The starting design is a 72-residue minibinder that rests its first two helices against a bacterial enzyme, ribosomal RNA large subunit methyltransferase H.

Target: MTVISLLIRIIAVGKIKDFYLQHKIKEFADRINHDFRLEVIEIKDSSPQSEGLKILDILRKDQGYVFALSEEGKEYDSVSFAQRLANISGRINFIIGGPDGLSEEVKSASSELLSLSRMTFTHEIARLLLLEQLYRAAMILNNRKYHRK

Starting binder: MTKAELYDELYDIALDLANTEPGREAGALLLQAAEDGPRGRDLAREGIDRAREVNPDVADRYERVYRELMAQ

The predicted pose of the binder on its target:
């Protein structure tokens, strides 16, 4: 039986400080790694320009396809998101900026902009939302039932 | 339920809503309210009110768990 396994890298600015949110994020990350290969790189929160230089350096070494998370980006439903990911060859990157957002340089270097919701929320909640959508995509692509506790 | 279990449930309920197109915005508000904890009381009220317009059962579940958390 062939399992669809995507190479996913999340490059996120800042740490998750809330204990309960950390636990929920870990739960989804572990579930995603059952089917996909997930790498998470945390960038220290500073300025969008300084963060951007670090992000671009990581991308330069192994470019892949790049989604930059931004409120003006494209929204997908779960099925269309899963299908989009399945049609990308190689590594898929998701960039989550810090409180002050992403630099224009990072956005310009990205393959497309992705919006998870039009509502404003912290980068920490953005990370949880992204992980849940990735888990759902893994379940869709591998014809598995989405499990809740 | 313990505090940890109540927060875990708040996140799950909010995620369920956020994954629907009509509930995406209300769900995002409820996720932020869960992260804010007791300081997120006004945001939780707003999110619950919006959630009730699209999924009353989810709104009732979140509100019930939130009330239990605040009573501790």
């Amino acid at each position: 039986m062939t399992v669809i396994s995507l190479l996913i890298r999340i490059i996120a600015v800042g740490k998750i400080k809330d204990f309960y949110l950390q636990h929920k994020i870990k739960e989804f990350a572990d579930r995603i790694n059952h089917d996909f290969r997930l790498e998470v790189i945390e960038i220290k929160d500073s300025s969008p320009q300084s963060e951007g230089l670090k992000i671009l350096d990581i991308l330069r070494k192994d470019q892949g396809y790049v989604f930059a998370l931004s409120e003006e980006g494209k929204e997908y439903d779960s099925v269309s998101f899963a299908q989009r990911l399945a049609n990308i060859s190689g590594r898929i990157n998701f960039i989550i900026g810090g409180p002050d957002g992403l630099s224009e340089e990072v956005k310009s270097a990205s393959s497309e902009l992705l919006s998870l919701s039009r509502m404003t929320f912290t980068h920490e909640i953005a990370r949880l939302l992204l992980l849940e959508q990735l888990y759902r995509a893994a379940m869709i692509l591998n014809n598995r039932k989405y499990h809740r506790k | 339920m313990t505090k940890a279990e109540l927060y875990d449930e708040l996140y799950d309920i909010a995620l369920d809503l956020a994954n629907t197109e009509p509930g995406r915005e209300a769900g995002a508000l409820l996720l932020q309210a869960a992260e804010d904890g007791p300081r997120g009381r006004d945001l939780a009220r707003e999110g619950i009110d919006r959630a009730r317009e699209v999924n009353p059962d989810v709104a009732d579940r979140y509100e019930r768990v939130y009330r239990e958390l605040m009573a501790q």

Helix 1 runs along the target's Y20, K24, F28 and L128, while helix 2 covers its M119, T122 and I125. Every structure and binding change here comes from computer prediction, with no lab measurement. Each candidate adds substitutions to the parent, the best design so far.

## Candidate 1

Q: Binder K3 leans on the target's Y20, and binder D8 forms salt bridges with its K24 and K149. What does K3E/D8E do?

A: The pair is predicted to be deleterious. E3 leaves the target, E8 only grazes Y20, and the salt bridges disappear. Their loss may contribute, though either substitution could be responsible.

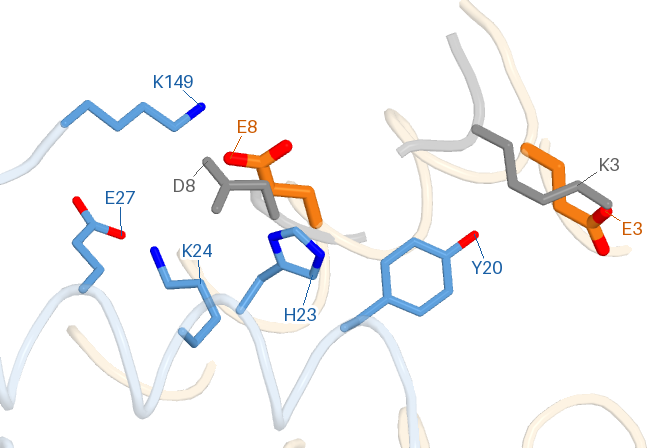
K3E/D8E near target Y20, K24 and K149, with old side chains gray, new ones orange and target residues blue. Throughout, dashed lines are the polar contacts of just the one model drawn; the text counts only contacts that most of the models share.

## Candidate 2

Q: Binder R24 pairs with target E75, hydrogen-bonds to the Y76 backbone and touches S117. How does R24Y fare?

A: The predicted effect is neutral, so the parent stays. The tyrosine lies against target R118 and M119, perhaps making up in packing what it gives away in polar bonds.

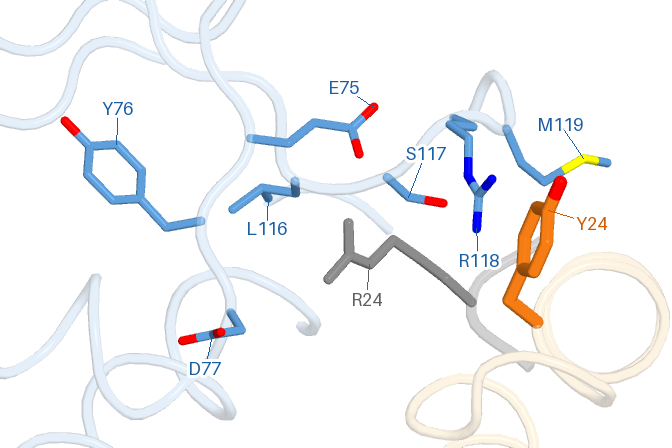
R24Y beside target E75, Y76, R118 and M119.

## Candidate 3

Q: Binder A28, in helix 2, touches target M119. What happens with A28V?

A: It is predicted to be beneficial and enters the parent. Valine keeps M119 and also reaches F121, so its extra methyl groups probably fill hydrophobic space that alanine leaves open.

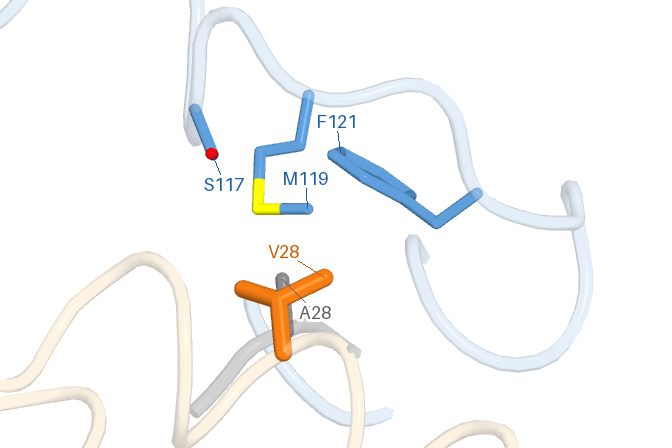
A28V with target M119 and F121.

## Candidate 4

Q: Binder D12 pairs with target K24 and touches R148, while binder Q32 now rests on F121. What about D12H/Q32Y?

A: The predicted effect is strongly negative. H12 keeps R148 but loses the salt bridge. Y32 hydrogen-bonds to the target backbone at T120 and T122, while binder E35 loses its hold on L21 and T122. The missing charge or the ring's bulk could be to blame.

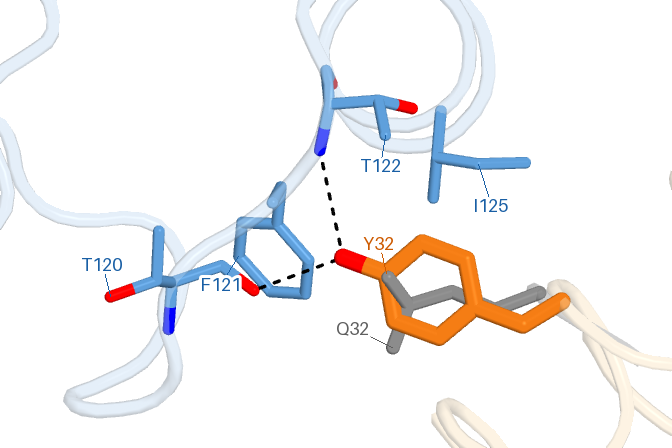
Q32Y among target T120, F121, T122 and I125.

## Candidate 5

Q: Binder D8 bridges to target K24 and K149, close to the like-charged E27. What does D8E do alone?

A: This substitution is predicted to be deleterious. Glutamate keeps K24 and stays near E27, but loses K149. With the charge unchanged, the longer side chain seems to place it less well.

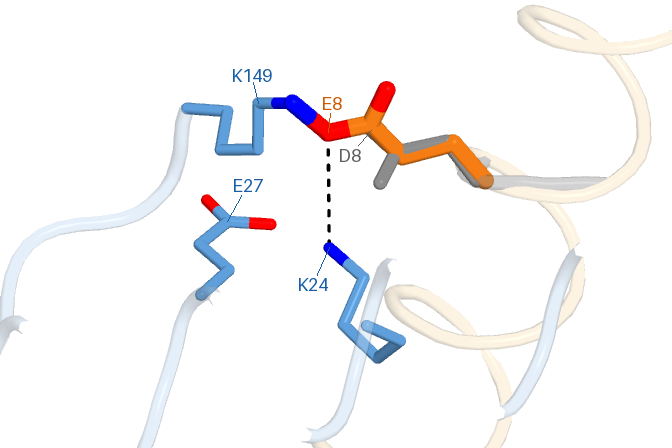
D8E with target K24, E27 and K149.

## Candidate 6

Q: Binder Y11 nestles among target Y20, L21, K24 and L128, and binder L31 meets I125 and L129. How does Y11Q/L31N turn out?

A: It is predicted to be severely deleterious. The model cannot place this binder reliably, so its contacts are unknown. Putting polar amides at both sites plausibly strips away the interface's hydrophobic center.

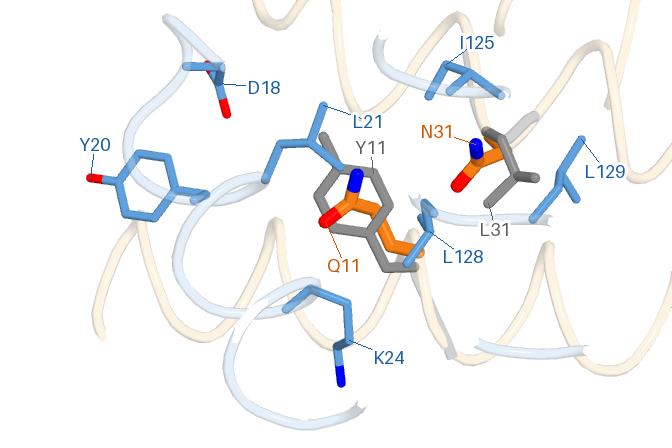
Y11Q/L31N laid onto the parent's pose, near target Y20, L21, I125, L128 and L129.

## Candidate 7

Q: Binder E35 touches target L21 and I125 and hydrogen-bonds to T122, near the acidic E124. Binder G40, in helix 3, is off the interface. What comes of E35H/G40N?

A: The pair is predicted to be neutral and is set aside. H35 avoids the charge repulsion and reaches target D18, but gives up T122, which now bonds with binder Q32. N40 stays clear of the target. The gains and losses may cancel.

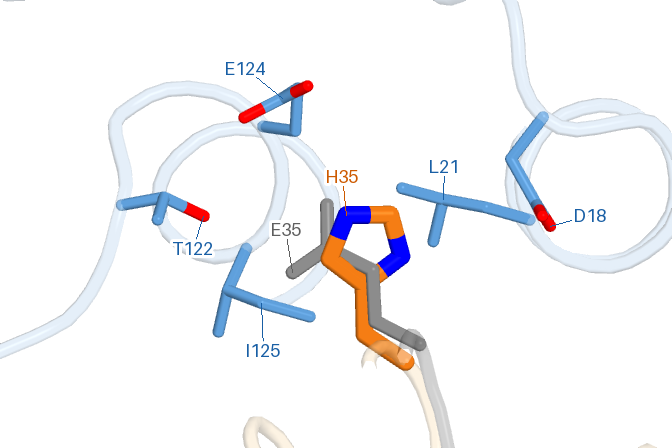
E35H near target D18, L21, E124 and I125.

## Candidate 8

Q: Binder E21, at the start of helix 2, has no lasting target contact, and E35 still sits near target E124. What does E21P/E35Y bring?

A: The predicted effect is positive, and both substitutions carry forward. Y35 spreads over target D18, L21 and I125 and hydrogen-bonds to E124, replacing repulsion with attraction. Binder Q32 again bonds to T122. P21 makes no contact here, but proline can steady a helix's first turn, so either change may help.

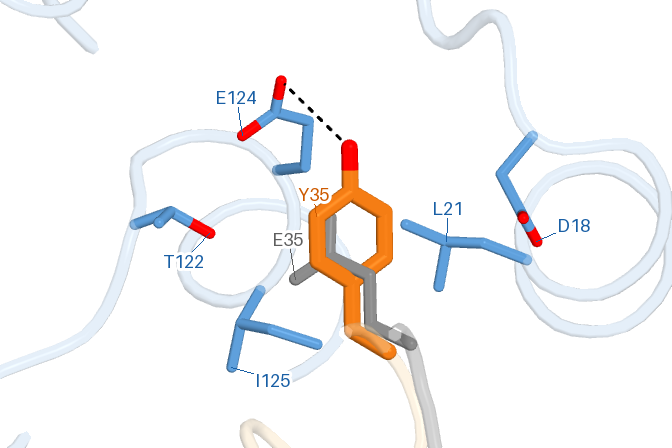
E35Y with target D18, L21, E124 and I125.

## Candidate 9

Q: Binder K3 touches target Y20, as does binder Y11, which also meets L21, K24 and L128. What is the effect of K3A/Y11F?

A: A large negative effect is predicted. A3 hardly reaches Y20, F11 shifts from Y20 and L21 toward F28, and binder D12 loses its bridge to K24. The tyrosine hydroxyl may help position the ring, although K3A could share the blame.

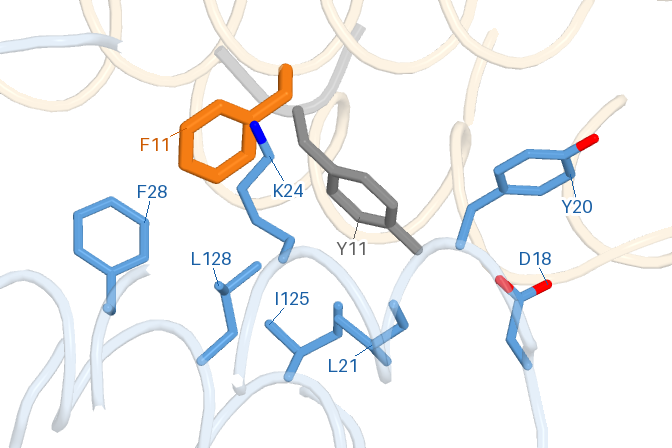
Y11F among target Y20, L21, K24, F28 and L128.

## Candidate 10

Q: Binder D8 pairs with target K24, and binder Q32 hydrogen-bonds to T122. How does D8Y/Q32H compare?

A: The combination is predicted to be strongly deleterious. Y8 lies against target Y20, H23 and K24, and H32 against F121, T122 and I125. Both rings find surface to cover, but apparently too little to repay the polar bonds they replace.

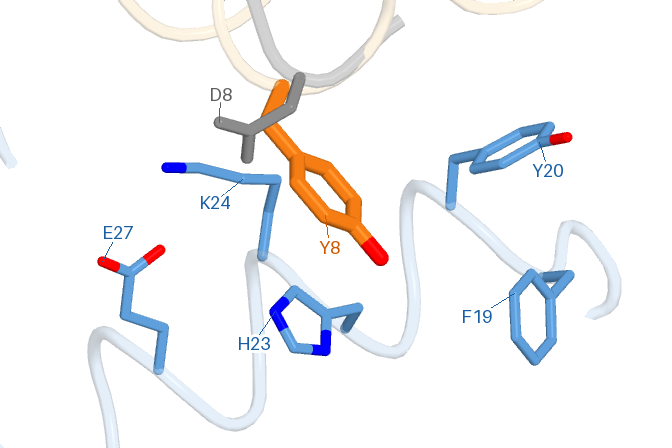
D8Y beside target Y20, H23 and K24.

## Candidate 11

Q: Binder N19, in the loop after helix 1, hydrogen-bonds to target E132, Q133 and R136. Binder E25 touches M119. What follows from N19D/E25R?

A: The pair is predicted to be beneficial and joins the parent. R25 keeps M119 and adds a salt bridge to E75. The binder loop resettles, with backbone hydrogen bonds from D19 to target S78, A18 to Q133 and L15 to R136. Either the charge pairing or the loop's new fit could explain the gain.

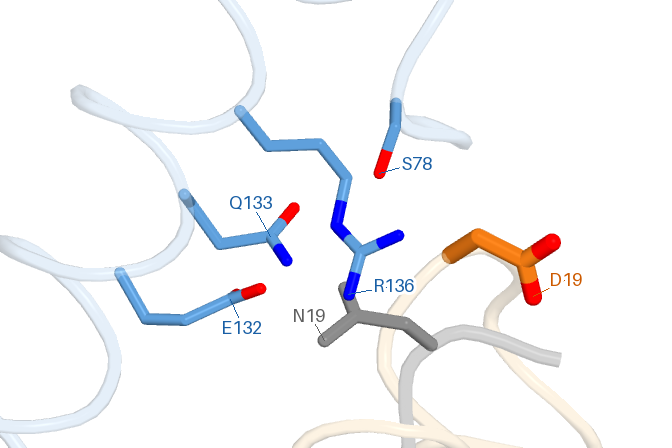
N19D near target S78, E132, Q133 and R136.

## Candidate 12

Q: Binder L15 sits against target F28, L128 and E132, its backbone bonded to R136. What does L15M change?

A: Here the predicted effect is negative. Methionine keeps those partners and adds K24, so the contacts do not explain the drop. Branched, less flexible leucine may simply fit better.

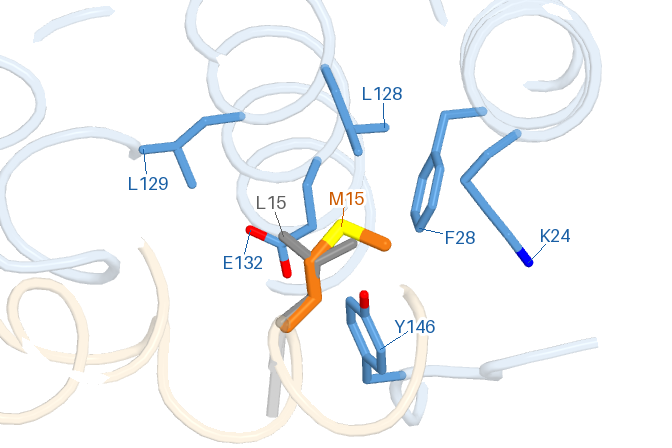
L15M among target K24, F28, L128 and E132.

## Candidate 13

Q: Binder D8 bridges to target K24 and K149, and binder V28 touches F121. Where does D8S/V28I land?

A: No net change is predicted, and the parent stands. S8 hydrogen-bonds to K24, I28 extends to M119 and L129, and binder Q32 lets go of T122. Extra packing may offset the lost polar bonds, or each substitution may be harmless alone.

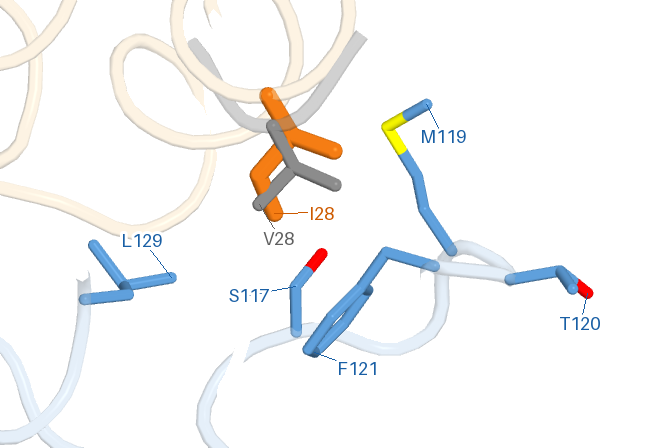
V28I with target M119, F121 and L129.

## Candidate 14

Q: Binder R25 pairs with target E75, and both it and binder L29 flank M119. What about R25V/L29R?

A: This candidate is predicted to be highly deleterious. Both new residues still touch M119, but the E75 bridge is gone, as are the loop's backbone bonds to S78, Q133 and R136. Moving the arginine a turn along the helix seems to leave its charge without a partner.

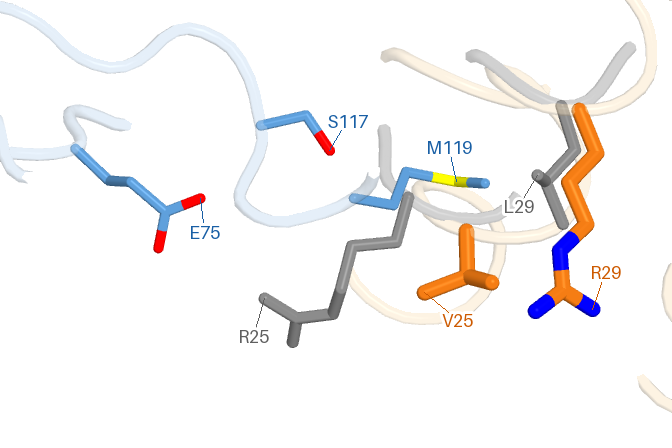
R25V/L29R near target E75, S117 and M119.

## Candidate 15

Q: Binder L29 rests against target M119. How does L29M do?

A: The swap is predicted to be neutral and is not kept. Methionine makes the same contact, suggesting that either hydrophobic side chain serves here.

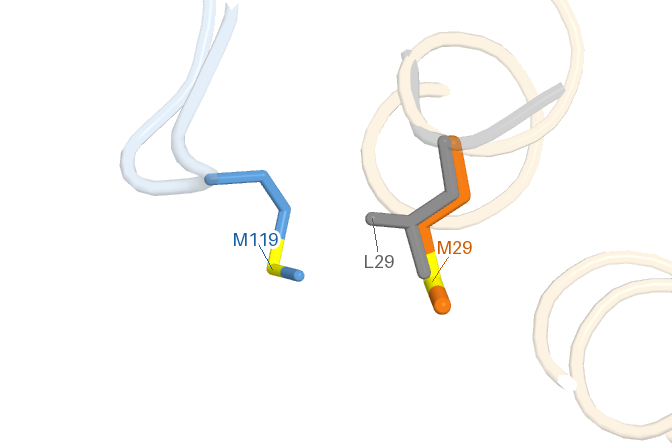
L29M next to target M119.

## Candidate 16

Q: Binder A18 hydrogen-bonds through its backbone to target Q133. What happens with A18S?

A: The predicted effect is neutral, leaving the parent unchanged. Serine keeps that bond and adds others to E132, Q133 and R136. These may do little more than replace bonds to water.

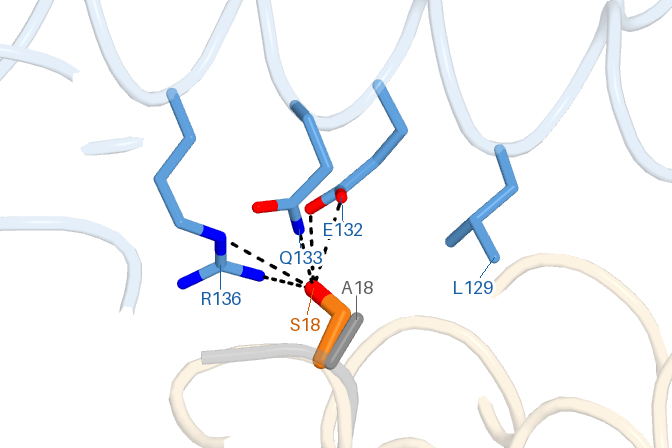
A18S with target E132, Q133 and R136.

## What the target wants

The best design is candidate 11, carrying N19D/E21P/E25R/A28V/E35Y. It is predicted to bind far better than the start, with a confidently modelled interface.

Final binder: MTKAELYDELYDIALDLADTPPGRRAGVLLLQAAYDGPRGRDLAREGIDRAREVNPDVADRYERVYRELMAQ

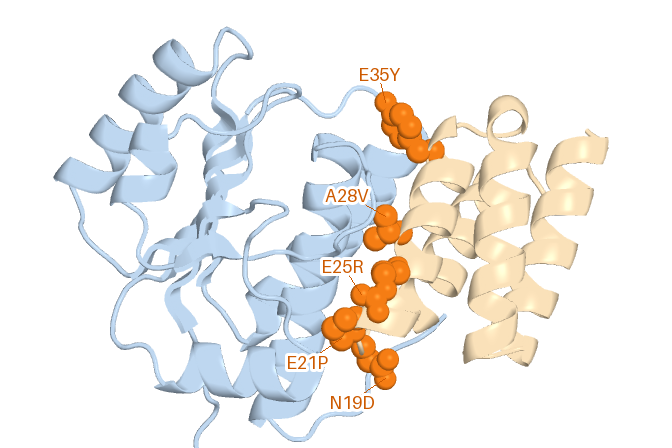
The final complex, with the target pale blue, the binder pale orange and changed side chains as orange spheres.

The predictions favor a hydrophobic center, with binder Y11 and L15 on the target's L21, F28 and L128, and binder L31 on I125. Over target M119 and F121, binder position 28 prefers valine to alanine, and 29 accepts leucine or methionine.

Around that center, they favor complementary polar groups: binder D8 and D12 facing target K24, R25 facing E75, Q32 at T122 and Y35 at E124. The binder loop, with D19 and the adjoining P21, lies along target E75 to S78. Several of these preferences rest on paired substitutions, so individual credit is uncertain.

The modelled results argue against glutamate at binder position 8 and methionine at 15. More tentatively, they warn against replacing Y11, making 31 polar, putting a ring at 32 or moving the arginine from 25 to 29. Extra contacts alone do not ensure a predicted gain.